The chemical problem at this site is how to cover exposed hydrophobic side chains that lie among charged ones. The target is a tail tube GTA-gp10-like protein from Hyphomicrobiales. It presents a helical face where leucine, valine and alanine sit between arginines and a glutamate, with a loop and a methionine alongside. The binder is a 93-residue minibinder. Every structure and binding outcome described here comes from computation, with no experimental measurement behind it.

Target sequence: MPTLDLRFPGVLNSREMLVAEAIHARAWHAIGDDLGLVGDEAEQAKARLGGIVVRLLANGPRSMGDLTTAAIQTFREANPTGVTGR

Starting binder sequence: SSEKAIVLRQLKNIIAAVDKVPGSEEVLEKMKKAIAKFLGISPDEIDSAEDIKDLLKAMVSSVEKKGEFVEELLELASSLISIMEKEFGISLN

The predicted pose of the binder on its target:
């Protein structure tokens, strides 16, 4: 597994990383409590969400709202733990 | 440094003041433009006052943890304070 340094790889410059941090925090707030994860599992899930946010932001300009929604949807599709819709 | 302390105080005051600013589209648009210019993004990527708060909080965290962007953020904070003081007659430091 990548270390914390790979959570925000050199794909984004320092200013783009600020945008990514804002989106990550909002997305995690929306889904993190539902996962019930603690310790290393929570940190690994945050890193997976962070990677999703970085990749989405790197793919081109989108509103922060759209990026947050896409990050949550992508995370839930990849991590189906009872919160995935039918 | 004193610049780090000043910028942190100013950014935190701006964050606190965003909730008190009436829903003026003109103030919000001016704030989006200033923030987007610093970030190198389109103002259209910033949708709401909530986005502004989240971006400013990320900037606070960056200054606190890494000491990044202090001079540029002093300029941004000054611009945001000017926008808010001009429109609502409030004083921010």
């Amino acid at each position: 597994m990548p270390t914390l340094d790979l959570r925000f790889p050199g794909v984004l410059n320092s200013r783009e990383m600020l945008v990514a941090e804002a989106i990550h925090a909002r997305a995690w707030h929306a889904i993190g409590d539902d996962l019930g994860l603690v310790g290393d599992e929570a940190e690994q899930a945050k890193a997976r969400l962070g990677g999703i946010v970085v990749r989405l932001l790197a793919n081109g300009p989108r509103s922060m709202g759209d990026l947050t929604t896409a990050a949550i949807q992508t995370f839930r599709e990849a991590n189906p733990t009872g919160v995935t819709g039918r | 440094s004193s610049e780090k302390a000043i910028v942190l105080r100013q950014l935190k005051n701006i964050i606190a003041a965003v909730d008190k600013v009436p829903g003026s589209e003109e103030v919000l648009e001016k704030m989006k433009k200033a923030i987007a210019k610093f970030l190198g993004i389109s103002p259209d990527e910033i949708d709401s006052a909530e986005d502004i708060k989240d971006l400013l909080k990320a900037m606070v965290s960056s200054v606190e943890k890494k000491g990044e962007f202090v001079e540029e953020l002093l300029e941004l904070a000054s611009s945001l304070i000017s926008i808010m003081e001009k429109e609502f007659g409030i004083s921010l430091n």

In the starting model, binder Phe38 and Leu39 on helix 2 and Phe69 in a loop gather around target Arg15 and Leu18. Binder Leu55 on helix 3 covers target Val19 and Met64. The binder's Glu72 forms a salt bridge with target Arg15, and its Asp51 and Asp54 do the same with target Arg26. Binder loop residues Glu45 and Asp47 run beside the target from Pro61 to Gly65. Each variant is compared with the current lead, initially this starting design.

## Variant 1: position 38

With arginine in place of Phe38 on binder helix 2, predicted binding is greatly reduced. The phenylalanine lies against target Arg15 and Leu18. Arginine keeps the backbone hydrogen bond to Arg15 but gives up both side-chain contacts, and binder Phe69 loses Arg15 too. The likely cost is trading a nonpolar ring for a positive charge beside another positive charge. The starting design remains the current lead.

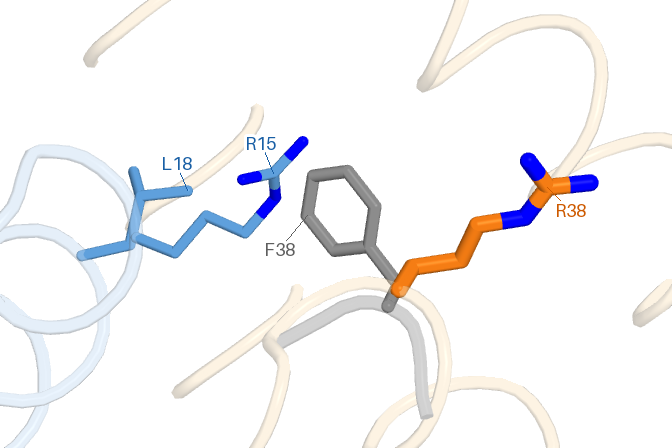
Arginine in place of Phe38 near target Arg15 and Leu18, with the old side chain gray, the new one orange and target residues blue. The close-ups each come from a single predicted structure, whose polar contacts are dashed; the discussion ignores those that don't recur across predictions.

## Variant 2: position 45

Methionine in place of Glu45, in a binder loop, improves predicted binding. The main-chain hydrogen bond to target Met64 persists, although the glutamate's contact with target Pro61 goes. Elsewhere, binder Ile41 now meets target Val19, and binder Glu50 meets target Arg26. An uncharged side chain probably suits this partly hydrophobic corner better than a carboxylate, which is costly to take out of water. This variant becomes the current lead.

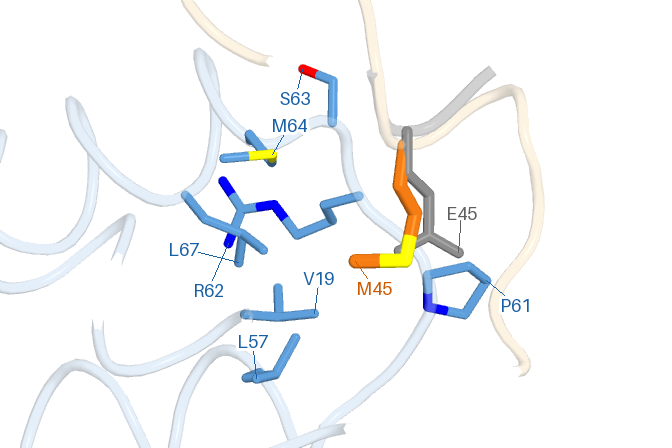
Methionine in place of Glu45, with target Val19, Leu57, Pro61 to Met64 and Leu67.

## Variant 3: position 58

Leucine in place of Ala58 on binder helix 3 ranks far lower. The alanine only grazes target Leu18, Glu21 and Ala22, whereas leucine presses against the latter two. Meanwhile binder Phe38 loses target Leu18, and binder Glu50 loses target Arg26. The branched side chain may be acting as a wedge, making local contact at the expense of the wider fit.

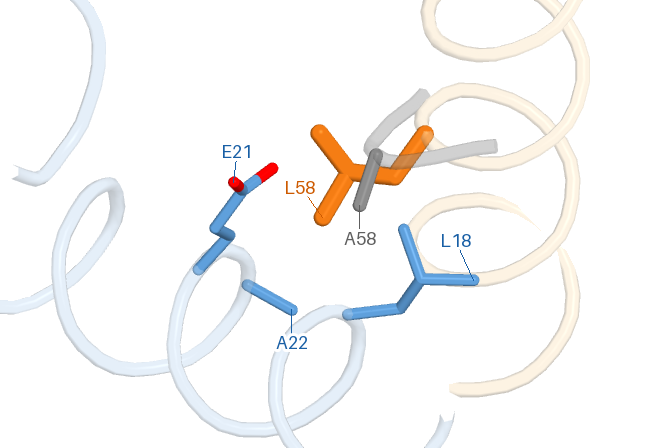
Leucine in place of Ala58, with target Leu18, Glu21 and Ala22.

## Variant 4: position 58

With aspartate in place of the binder's Ala58, the modelled interface deteriorates sharply. Aspartate reaches target Glu21 and Ala22 and makes a hydrogen bond to the Ala22 backbone, while binder Glu50 again leaves Arg26. Like leucine, it branches close to the main chain and may fit poorly. It also brings a negative charge near Glu21, for which the hydrogen bond seems inadequate compensation.

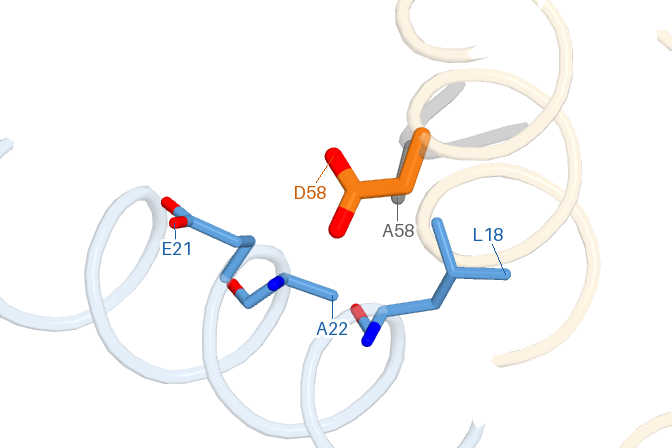
Aspartate in place of Ala58, with target Leu18, Glu21 and Ala22.

## Variant 5: position 39

The variant with glutamine in place of Leu39 on binder helix 2 is expected to be a weaker binder. Leucine spans target Arg15, Leu18 and Val19, but glutamine retains only Val19. Although similar in size, its polar amide is presumably a poor substitute for hydrocarbon on this patch.

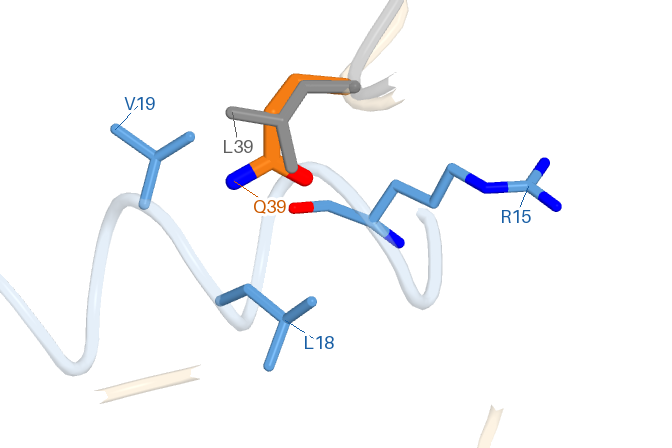
Glutamine in place of Leu39, with target Arg15, Leu18 and Val19.

## Variant 6: position 58

Methionine in place of binder Ala58 leaves predicted binding essentially unchanged. It contacts target Glu21 and Ala22, as leucine and aspartate do, but the rest of the interface holds. Size alone therefore cannot explain this position. An unbranched, flexible chain can probably bend into space that branched ones cannot use. With no gain, the current lead keeps alanine.

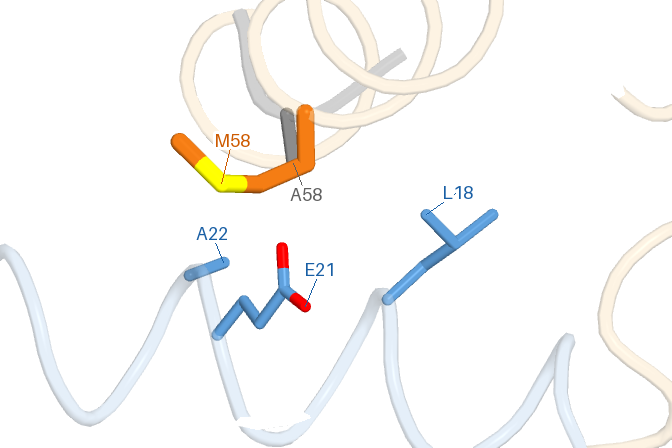
Methionine in place of Ala58, with target Leu18, Glu21 and Ala22.

## Variant 7: position 69

Tyrosine in place of Phe69, in a binder loop, ranks about level with the current lead. Phenylalanine rests against target Ser14, Arg15 and Leu18. Tyrosine stays on Arg15 and forms a hydrogen bond with Ser14, but lets go of Leu18. The polar gain and the hydrophobic loss may roughly cancel, and the change is not kept.

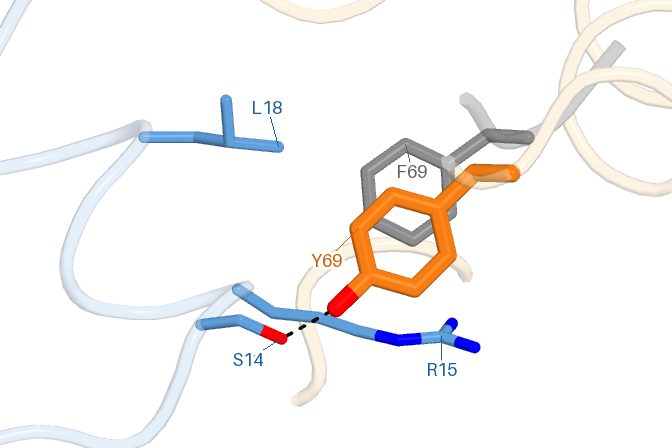
Tyrosine in place of Phe69, with target Ser14, Arg15 and Leu18.

## Variant 8: position 54

Predicted binding holds steady with asparagine in place of Asp54 on binder helix 3. The salt bridge to target Arg26 gives way to contact with target Ala22, and nearby contacts shuffle: binder Leu55 gains Ala22, for example, while binder Ile41 loses target Val19. The bridge looks dispensable, perhaps because binder Asp51 still pairs with Arg26. Aspartate stays in the current lead.

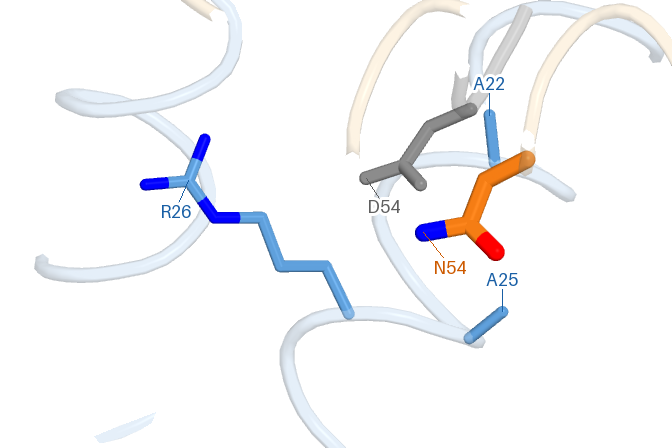
Asparagine in place of Asp54, with target Ala22, Ala25 and Arg26.

## Variant 9: position 38

Arginine in place of binder Phe38, now in the Met45 background, gives weaker predicted binding. This time the arginine merely brushes target Arg15, and the backbone hydrogen bond is gone along with the ring's contacts. Binder Leu39 loses target Val19 and binder Phe69 loses Arg15, while new contacts appear with target Met17, Leu18 and Glu21. The binder seems to shift without making up for the missing ring.

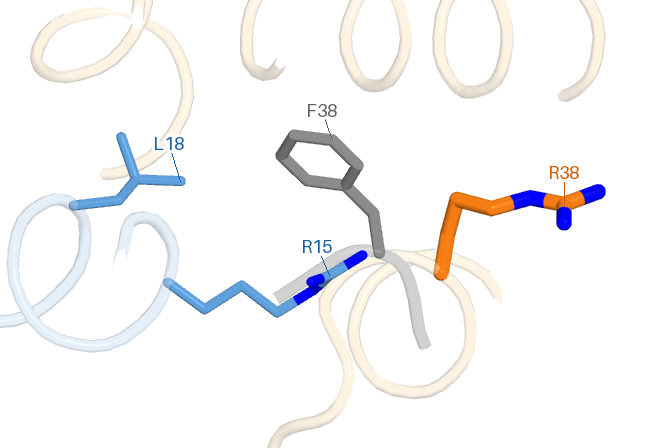
Arginine in place of Phe38 in the Met45 background, with target Arg15 and Leu18.

## Variant 10: position 61

Aspartate in place of Ser61 on binder helix 3 makes no appreciable difference to predicted binding. Serine has no persistent contact with the target, and aspartate ends up near the like charge of target Glu21. Water may screen the repulsion at this edge of the interface. The change is set aside.

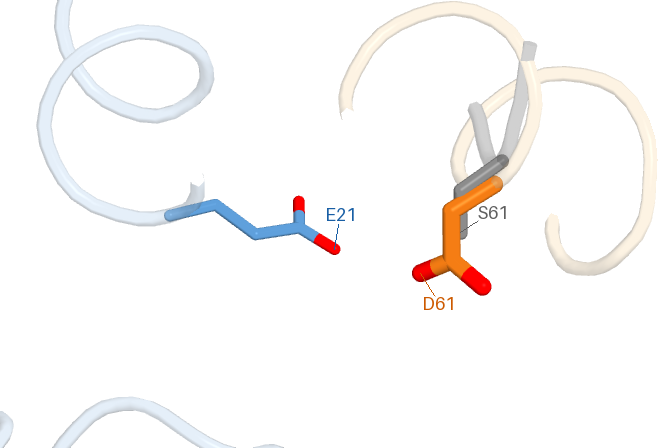
Aspartate in place of binder Ser61, with target Glu21.

## Variant 11: position 55

Lysine in place of Leu55 on binder helix 3 ranks much lower. Leucine covers target Val19 and Met64, whereas with lysine the model finds no reliable placement for the binder, so there are no new contacts to interpret. A reasonable inference is that this hydrophobic spot cannot accommodate a charged amine.

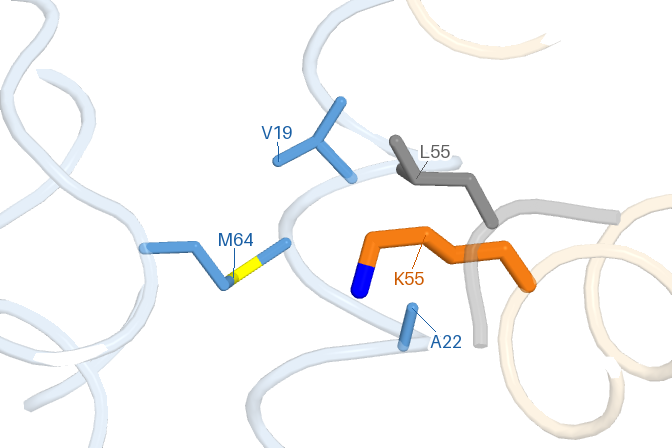
Lysine in place of Leu55, with target Val19, Ala22 and Met64.

## Variant 12: position 25

With proline in place of Glu25 on binder helix 2, predicted binding is about the same. Neither residue engages the target, and the only new contact is between binder Leu55 and target Ala22. Proline often disrupts helices, but any such effect goes unseen in this ranking. The current lead retains glutamate.

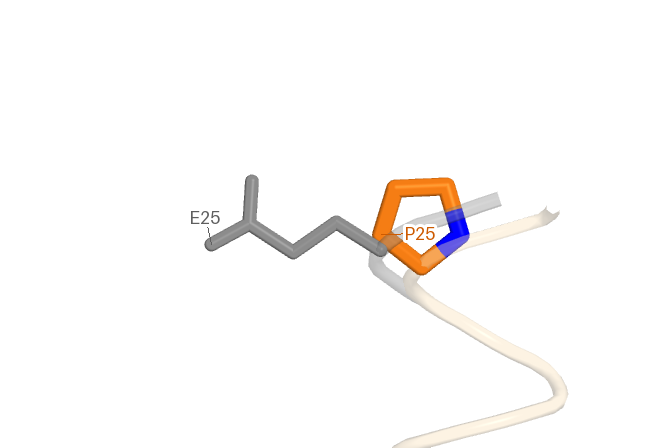
Proline in place of Glu25, with no target residue close enough to draw.

## Variant 13: position 72

Tyrosine in place of Glu72 on binder helix 4 neither raises nor lowers the ranking appreciably. The salt bridge to target Arg15 disappears, and the ring only skims that arginine. Exposed ion pairs often contribute little because water competes for both partners, which may be the case here. Tyrosine is not carried forward.

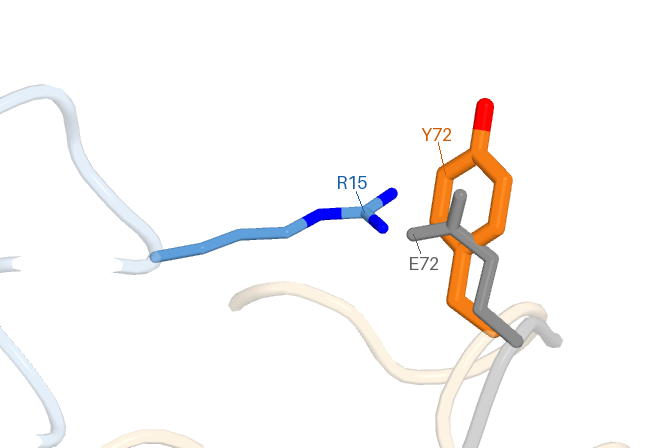
Tyrosine in place of Glu72, with target Arg15.

## Variant 14: position 55

Predicted binding is much weaker with tryptophan in place of binder Leu55. The indole keeps target Val19 and Met64 and extends to Ala22 and Ile23. However, binder Phe38 and Leu39 both lose target Leu18, and binder Asp47 comes near the like charge of target Asp66. The large ring probably pushes the binder out of register. Taken with lysine, this suggests that the position is sensitive to both size and polarity.

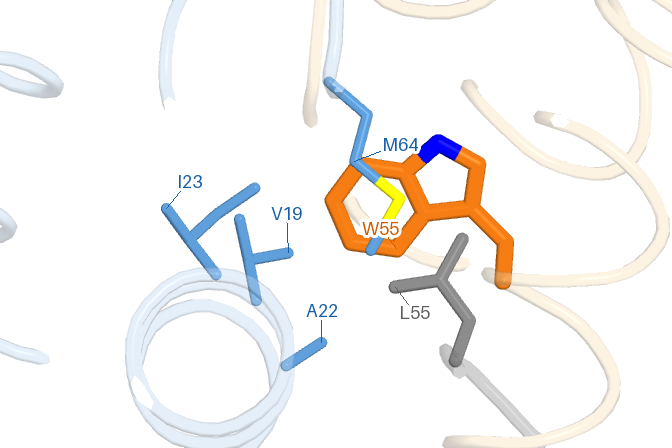
Tryptophan in place of Leu55, with target Val19, Ala22, Ile23 and Met64.

## Variant 15: position 39

Tryptophan in place of binder Leu39 makes the modelled interface deteriorate severely. It contacts target Arg15 and Leu18 but misses Val19, and the neighbouring binder Phe38 loses its side-chain contacts with Arg15 and Leu18. Binder Met59 picks up Leu18, apparently to little avail. Where glutamine seems too polar, tryptophan seems too bulky to share the patch with Phe38.

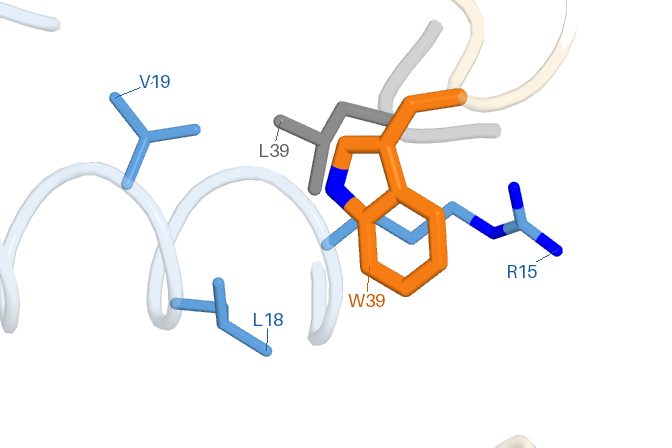
Tryptophan in place of Leu39, with target Arg15, Leu18 and Val19.

## Variant 16: position 29

Serine in place of Glu29 on binder helix 2 leaves the ranking effectively where it was. Neither side chain makes lasting contact with the target, so little effect is to be expected. Binder Leu55 again picks up target Ala22 without evident benefit, and the change is dropped.

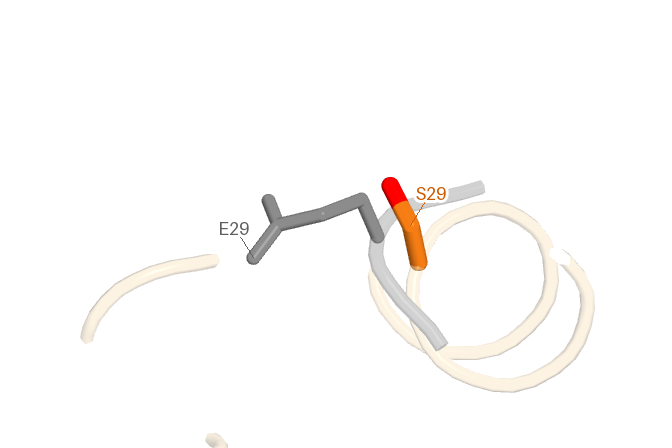
Serine in place of Glu29, with no target residue near enough to show.

## Variant 17: position 45

The variant with isoleucine in place of binder Met45 is expected to bind about as well as the current lead. The main-chain hydrogen bond to target Met64 survives, and isoleucine adds contact with target Pro61. Since differently shaped nonpolar residues perform alike, the earlier gain probably reflects hydrophobicity or the removal of charge more than a specific fit. Methionine stays.

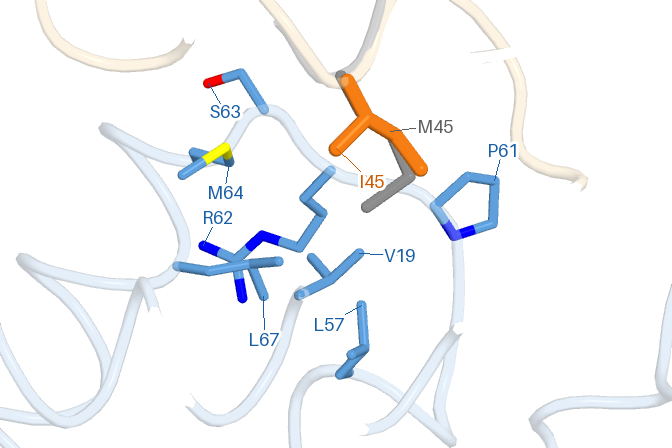
Isoleucine in place of Met45, with target Val19, Leu57, Pro61 to Met64 and Leu67.

## Variant 18: position 47

With glutamate in place of Asp47, in the same binder loop, predicted binding is stronger. Both residues form a hydrogen bond with target Ser63, but glutamate also lies against that serine. The charge is the same, so the extra methylene presumably supplies the reach for a closer fit. This becomes the current lead, carrying Met45 and Glu47.

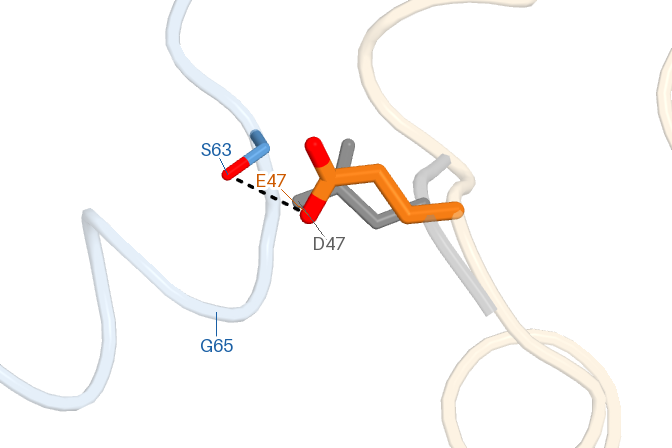
Glutamate in place of Asp47, with target Ser63 and Gly65.

## Variant 19: position 68

Glutamine in place of Glu68, in a binder loop, leaves predicted binding practically unchanged. Although next to binder Phe69, neither residue holds a contact with the target, so the charge here appears to matter little. The current lead keeps glutamate.

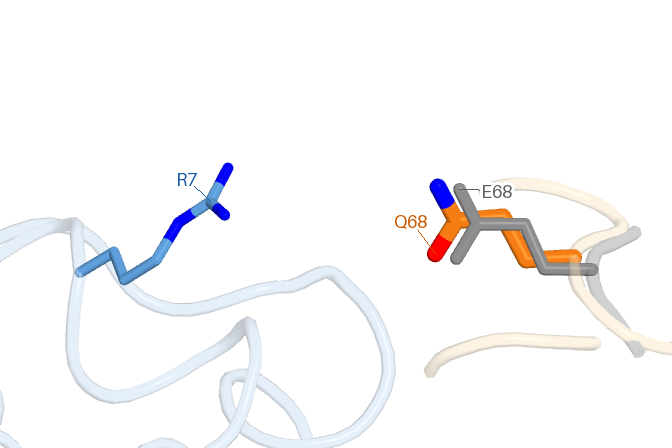
Glutamine in place of Glu68, with target Arg7.

## What the target wants

The best design overall is variant 18, with methionine in place of Glu45 and glutamate in place of Asp47. It ranks far higher than the starting design, and its interface is predicted with confidence. In this model, binder Met45 also lies against target Pro61 and Arg62.

Final binder sequence: SSEKAIVLRQLKNIIAAVDKVPGSEEVLEKMKKAIAKFLGISPDMIESAEDIKDLLKAMVSSVEKKGEFVEELLELASSLISIMEKEFGISLN

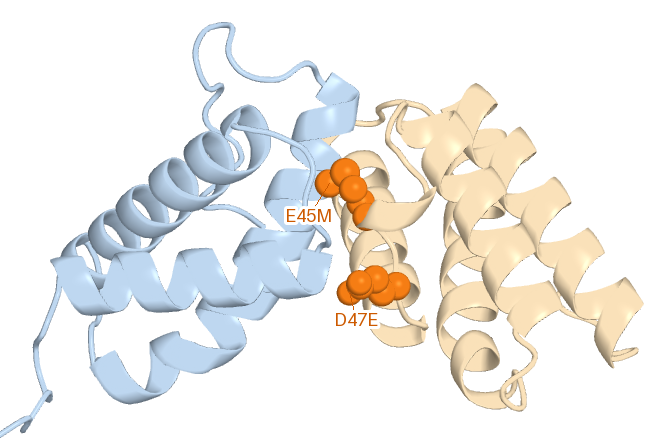
The final complex, with the target pale blue, the binder pale orange and the changed side chains, Met45 and Glu47, as orange spheres.

The predictions favor a closely fitted hydrophobic core. Binder Phe38, Leu39 and Leu55 appear to carry the interface by covering target Leu18, Val19, Met64 and the side chain of Arg15. That means keeping the ring at 38 and medium-sized aliphatic residues at 39 and 55. Position 69 accepts phenylalanine or tyrosine, and position 58 takes alanine or flexible methionine.

Along the target loop, the models prefer a nonpolar residue at binder position 45, with its main chain bonded to Met64, and glutamate at 47 to reach Ser63. The salt bridges from binder Asp54 and Glu72 can each be given up at little predicted cost, while that from Asp51 is untested. The changes tried at peripheral binder positions 25, 29, 61 and 68 make little difference.

The predictions argue against charged or polar side chains in the core, tryptophan at 39 or 55, and leucine or aspartate at 58. On this surface, added local contact tends not to pay when it pulls Phe38 or Leu39 away from target Leu18.